# Substitutions in a minibinder against the mRNA interferase HigB

The target was the mRNA interferase HigB from Deinococcus.

Target sequence: MNVIAFKTLQAFAAECPDAEASLAAWYKHVRAAEYRSFADVKADFGSADWVEGFIVFNIGGNKYRLIVSPNFTYKTFFVKHILTHRQYDNWEP

Starting minibinder sequence: QTPEEAKRELFDLMERFVRPTAKEGGELGRFALESLARARRANFSFGQLEDYVERFLNRAARMAD

Co-folded model of the target and the binder:
């Protein structure tokens, strides 16, 4: 998948350096994969959720939620947010 | 990496999509060309360009469906 995440990843890495390794691993894995639907994502990431057109990944165990807007037709993920558990509880799609 | 370098990478991504799509022509090819030309003129911030490219690809996917 193409991953468009530069501004979001840059801003988050400055605030939460302990997430950097987990995000790098997620990025490397997803870029090497080809997903046709959320079902393919769920097969690869068992804890992933579908929420109102977004994919929500668990990063760094349960510390962070990675919010992605997918375009499966053009094999592109847009990273929208990286939220702490508390921030995610208040997130409105 | 700077915001300007990030914008250049987004334009490169958009151009890689637009180039073959425009060669095929039709409504999708015209939409792709017009969308790229508009993005070049608009002087978007990085965040504005990212949102624009996302909306562009989503609409292009619906047109191709």
């Amino acid at each position: 998948m193409n991953v468009i995440a530069f501004k979001t990843l840059q801003a988050f890495a400055a605030e939460c350096p302990d997430a950097e390794a987990s995000l790098a691993a997620w990025y490397k894995h997803v870029r090497a994969a080809e997903y046709r639907s959320f079902a393919d994502v769920k097969a690869d990431f068992g804890s992933a959720d579908w929420v109102e057109g977004f994919i929500v990944f668990n990063i760094g165990g349960n510390k962070y939620r990675l919010i992605v807007s997918p375009n499966f037709t053009y094999k592109t993920f847009f990273v929208k947010h990286i939220l702490t558990h508390r921030q995610y509880d208040n997130w409105e799609p | 990496q700077t915001p300007e370098e990030a914008k250049r990478e987004l334009f490169d991504l958009m151009e890689r999509f637009v180039r073959p799509t425009a060669k095929e022509g039709g409504e999708l090819g015209r939409f792709a060309l017009e969308s790229l030309a508009r993005a070049r003129r608009a002087n978007f911030s990085f965040g504005q360009l990212e949102d624009y490219v996302e909306r562009f690809l989503n609409r292009a996917a619906r047109m191709a469906d």

All structures and outcomes described here were computed, and none was measured experimentally.

## The binder's N-terminus and the surface around HigB Tyr74

The Q1Y mutant was predicted to bind worse than the starting design, which remained the template, the best design so far and the basis for the next substitution. Gln1, in the binder's N-terminal loop, had rested against HigB Phe6. The mutant could not be placed reliably on the target, leaving the cause unclear.

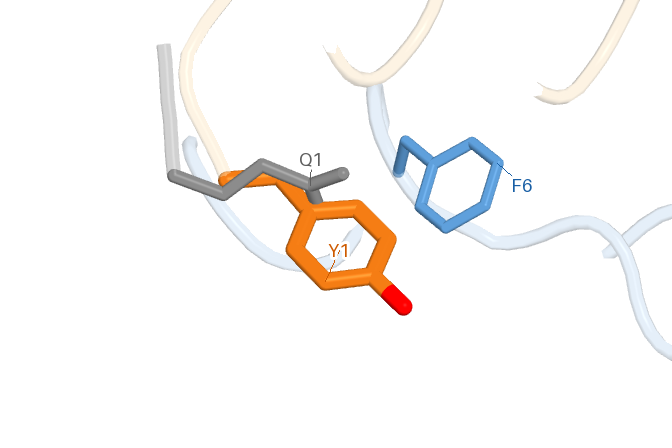
Q1Y beside HigB Phe6, with the old side chain in gray, the new one in orange and the target's residues in blue. These views use one predicted model apiece and draw its polar contacts as dashes; the text counts only contacts that most of the models share.

A60I, in helix 3, also gave worse predicted binding. Ala60 had lain against HigB Tyr74 and formed a backbone hydrogen bond with it. No dependable pose emerged with isoleucine, whose branched side chain may have been too bulky for so close an approach.

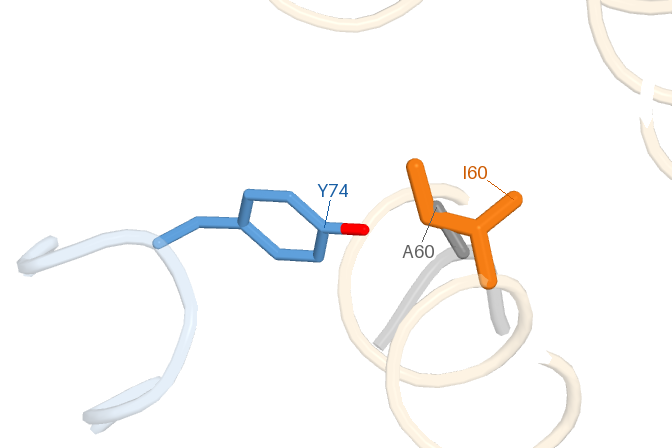
A60I beside HigB Tyr74.

Predicted binding was far worse with L57H. Leu57 of helix 3 had nestled among HigB Tyr74, Thr76 and Phe78, with a backbone hydrogen bond to Asn71. The mutant's binding mode was uncertain, but a flat, polar ring was probably a poor replacement for leucine on this largely nonpolar patch.

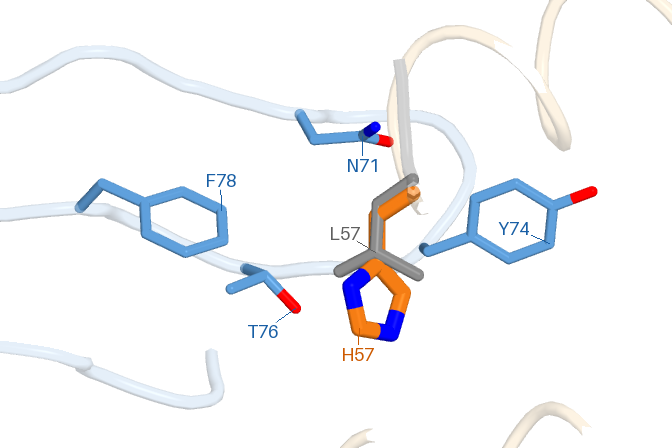
L57H laid onto the template's pose, with HigB Asn71, Tyr74, Thr76 and Phe78.

The T21I mutant was predicted to bind better and became the template. Thr21 of helix 1 had made no consistent contact with the target, whereas Ile21 packed against HigB Tyr74. Exchanging a hydroxyl for a larger hydrocarbon group plausibly extended the nonpolar cover over that aromatic ring.

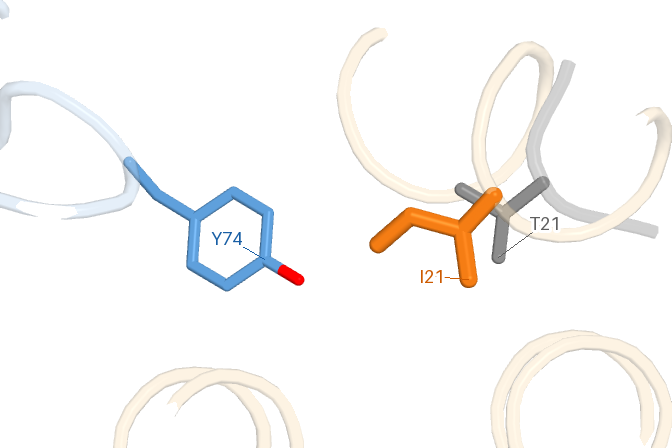
T21I with HigB Tyr74.

With L57F, the binder was predicted to bind far worse. Phe57 retained the packing with HigB Tyr74, Thr76 and Phe78 and the backbone hydrogen bond to Asn71, so the contacts alone did not explain the loss. Together with L57H, the result suggested that the site required leucine's shape and accommodated rings poorly, whether polar or not.

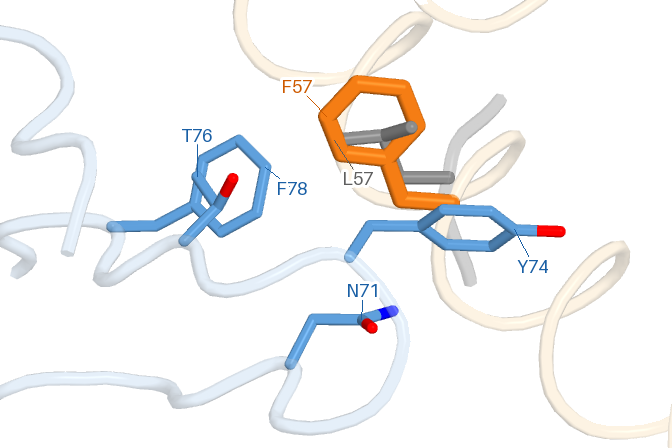
L57F among HigB Asn71, Tyr74, Thr76 and Phe78.

A60Y made predicted binding far worse. Ala60 still sat against HigB Tyr74 in the template, but the tyrosine mutant had no trustworthy placement. As with isoleucine, a larger side chain may have prevented helix 3 from settling against this target loop.

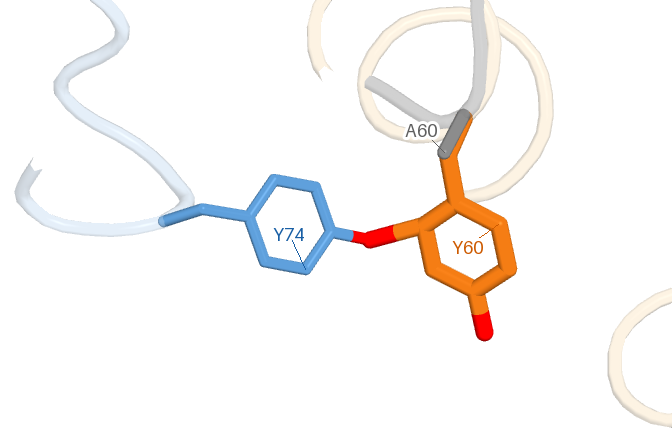
A60Y next to HigB Tyr74.

## Helix 3 and HigB Phe6, Lys7 and Tyr74

The E50R mutant was predicted to bind worse. Glu50 of helix 3 had contacted HigB Ile4. Arg50 instead lay against HigB Phe6 and Lys80 and hydrogen-bonded to the backbone of Val79. Elsewhere, binder Phe46 reached HigB Phe6, and binder Ala60 regained its backbone hydrogen bond to Tyr74. The arginine, however, brought a positive charge close to that of Lys80, and repulsion may have outweighed the added contacts.

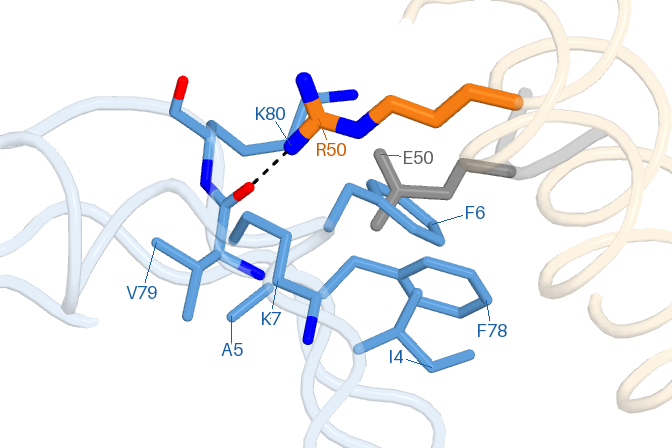
E50R with HigB Ile4, Phe6, Val79, Lys80 and neighboring residues.

F46A led to better predicted binding and was carried forward. Phe46 of helix 3 had only grazed HigB Lys7, while Ala46 sat against Phe6. Binder Pro3 now met Phe6 too, Glu50 hydrogen-bonded to the backbone of HigB Lys7, and binder Asp51 formed a salt bridge with that lysine. Removing the rigid ring probably allowed these neighbors a closer fit.

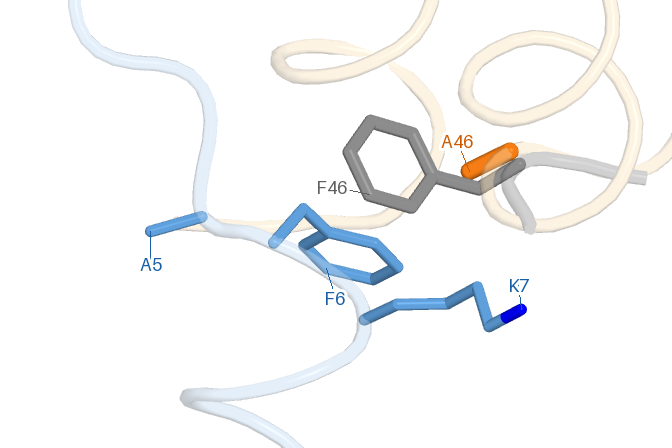
F46A with HigB Ala5, Phe6 and Lys7.

Repeated on the new template, A60Y was again predicted to bind far worse. The contact between Ala60 and HigB Tyr74 gave way to a complex that could not be modelled with confidence. The substitution at binder position 46 had apparently made no extra room here.

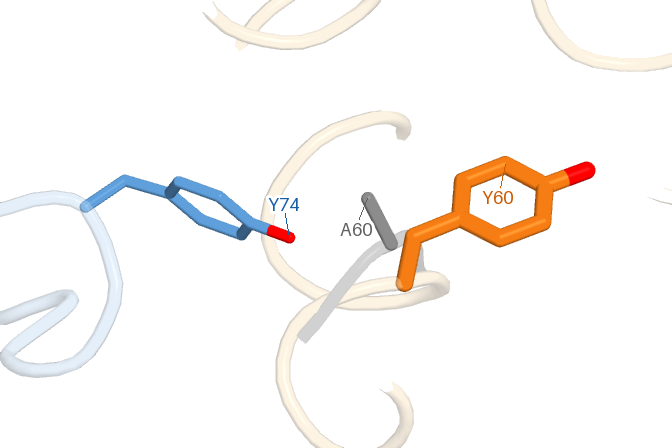
A60Y in the Ala46 template, beside HigB Tyr74.

## Helices 1 and 2 and HigB Asn2, Phe6 and Tyr74

The F17I mutant was predicted to bind better and replaced the template. Both Phe17 and Ile17 packed against HigB Tyr74 from helix 1, so no new partner accounted for the gain. The smaller aliphatic side chain may have fitted the tyrosine more comfortably alongside binder Ile21, one helical turn away.

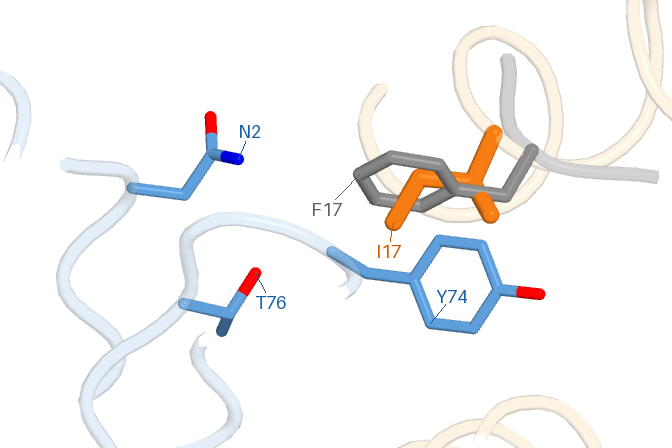
F17I with HigB Asn2, Tyr74 and Thr76.

L28A left predicted binding about the same and was not retained. Leu28 of helix 2 had merely brushed HigB Tyr74, and Ala28 had no persistent target contact. That marginal touch seemed to contribute little.

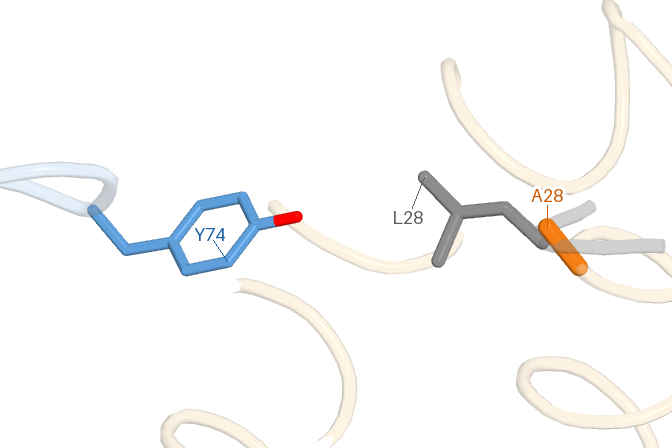
L28A near HigB Tyr74.

The R16K mutant was predicted to bind about as well as the template, which kept arginine. Either side chain hydrogen-bonded to HigB Asn2 from helix 1, consistent with one long, flexible donor standing in for another.

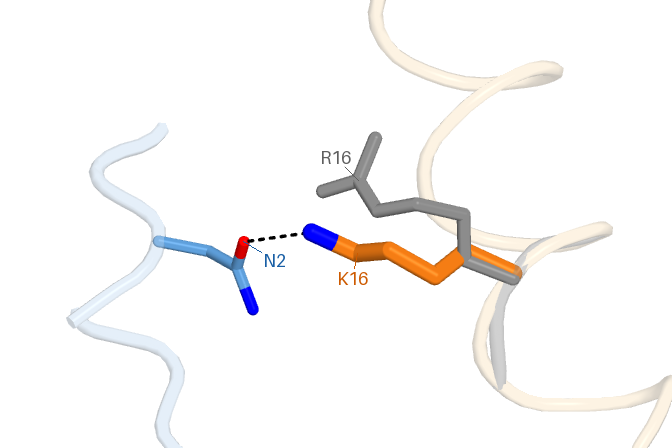
R16K beside HigB Asn2.

P3E made little difference to predicted binding and was set aside. Pro3, near the start of helix 1, had leaned on HigB Phe6, whereas Glu3 scarcely reached it. Other binder residues also met this ring in the template, which may have made the proline dispensable.

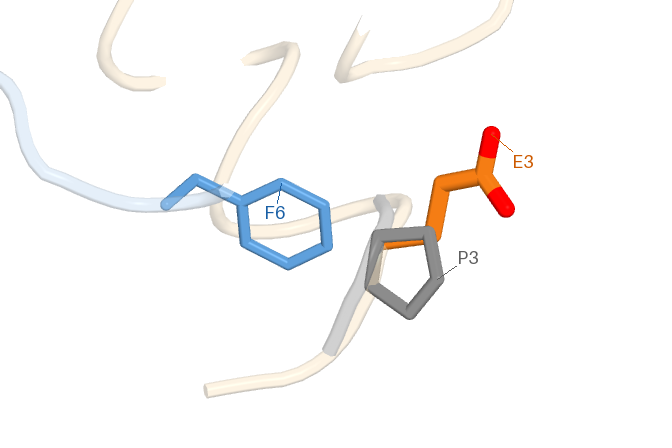
P3E beside HigB Phe6.

Predicted binding was also essentially unchanged by A6D, and the template stood. Like alanine, Asp6 of helix 1 contacted HigB Phe6. Binder Gln1, Pro3 and Ala46 lost touch with that ring while Leu10 reached it, suggesting that the packing here could rearrange at little net cost.

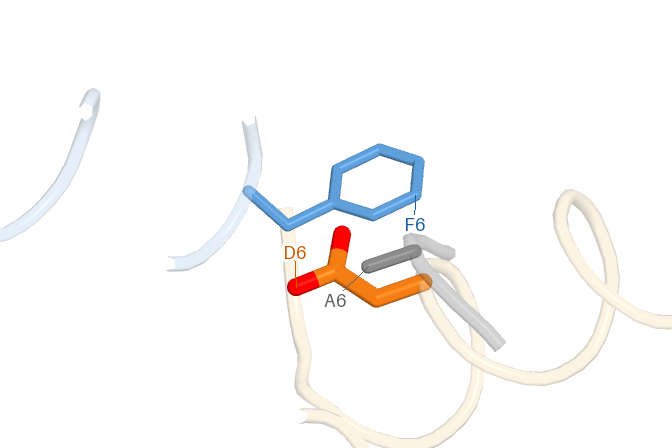
A6D in the binder, next to HigB Phe6.

## The HigB strands and the interface periphery

The E54F mutant was predicted to bind much like the template and was not adopted. Glu54 of helix 3 had hydrogen-bonded to HigB Ser69, packed against Phe78 and formed a salt bridge with Lys80. Phe54 lay against Ser69 and Phe78 without either polar interaction, and binder Asn58 lost its hydrogen bond to HigB Asn71. Added nonpolar packing may have offset these losses.

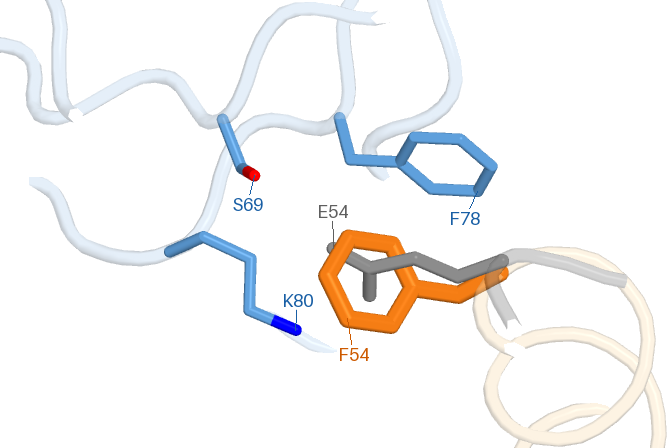
E54F with HigB Ser69, Phe78 and Lys80.

L13Y resulted in worse predicted binding. Leu13 of helix 1 had covered HigB Asn2 and Ile4. Tyr13 kept these partners and added packing and a hydrogen bond with Thr76. However, binder Arg16 lost its hydrogen bond to HigB Asn2, and binder Glu50 its contact with HigB Phe78. The longer, more polar side chain may have wedged the surfaces out of their closest fit.

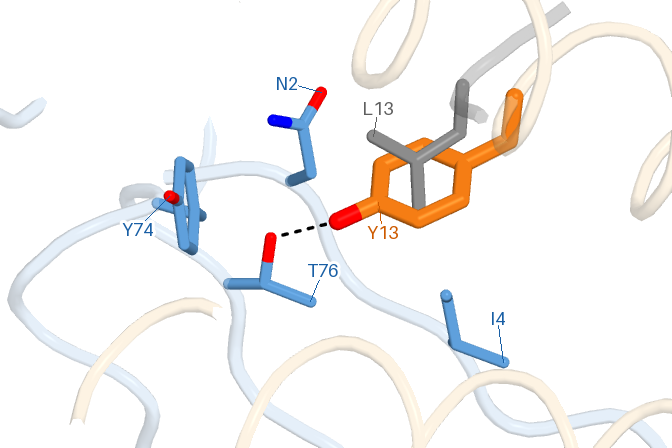
L13Y with HigB Asn2, Ile4, Tyr74 and Thr76.

With A46M, predicted binding stayed about level, and alanine was kept. Met46 touched HigB Phe6 as Ala46 had, so the site apparently accepted a flexible chain more readily than the original ring. The same contacts of binder Arg16 and Glu50 disappeared as in L13Y, implying that their loss alone did not explain that mutant's decline.

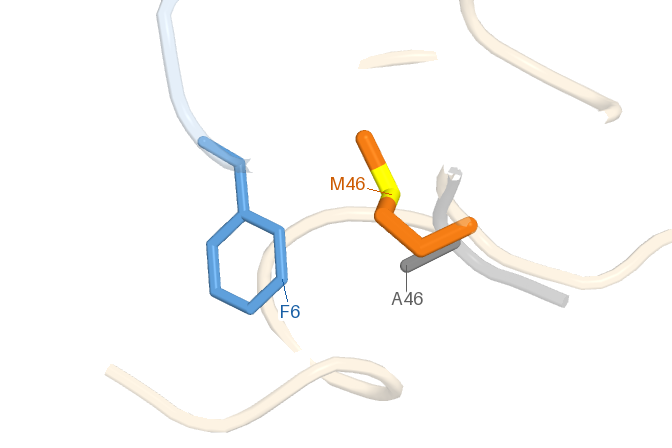
A46M beside HigB Phe6.

R40Q had no appreciable effect on predicted binding and was not carried forward. Neither Arg40 nor Gln40 engaged the target steadily from helix 2, so the charge there probably mattered little to the interface.

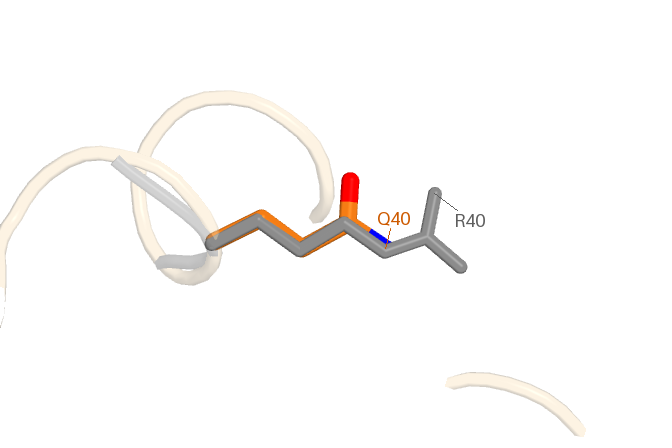
R40Q, with no HigB residue close enough to be drawn.

The A64S mutant was predicted to bind about the same, leaving the template in place. Ala64, at the end of helix 3, had skimmed HigB Tyr74, and Ser64 lightly touched both Thr73 and Tyr74. The added hydroxyl appeared to gain nothing substantial at this edge.

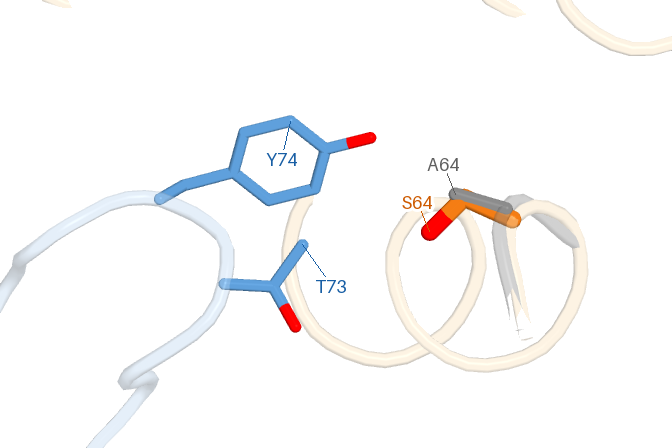
A64S near HigB Thr73 and Tyr74.

## The complete interface

The best design overall carried F17I/T21I/F46A and was predicted to bind far better than the starting design, with a confidently modelled interface.

Final minibinder sequence: QTPEEAKRELFDLMERIVRPIAKEGGELGRFALESLARARRANFSAGQLEDYVERFLNRAARMAD

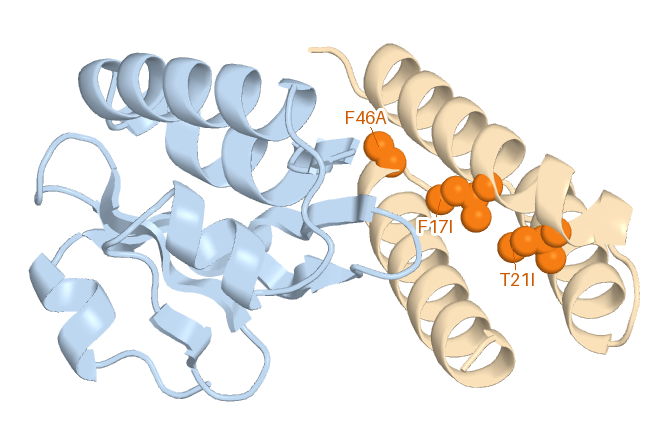
The final complex, with HigB in pale blue, the binder in pale orange and the F17I/T21I/F46A side chains as orange spheres.

The predictions favored closely fitted aliphatic side chains around HigB Tyr74: isoleucine at binder positions 17 and 21, alanine at 60, and leucine at 57, which also reached HigB Thr76 and Phe78. Binder Ala61 and Asn58 added packing and a hydrogen bond nearby but were never varied. Along the target's N-terminal strand, binder Leu13 and the untested Leu10 covered Ile4, while either arginine or lysine at binder position 16 bonded to HigB Asn2.

Near HigB Phe6 and Lys7, the predictions favored alanine or methionine over phenylalanine at binder position 46. Binder Glu50, Asp51 and Glu54 formed an acidic face toward HigB Lys7 and Lys80, although phenylalanine served about equally at 54. Binder positions 3, 6, 28, 40 and 64 tolerated the single substitution tried at each.

The binder features predicted to be unfavorable were, above all, a ring at 57 and bulk at 60, followed by tyrosine at 1 or 13 and a positive charge at 50, next to HigB Lys80.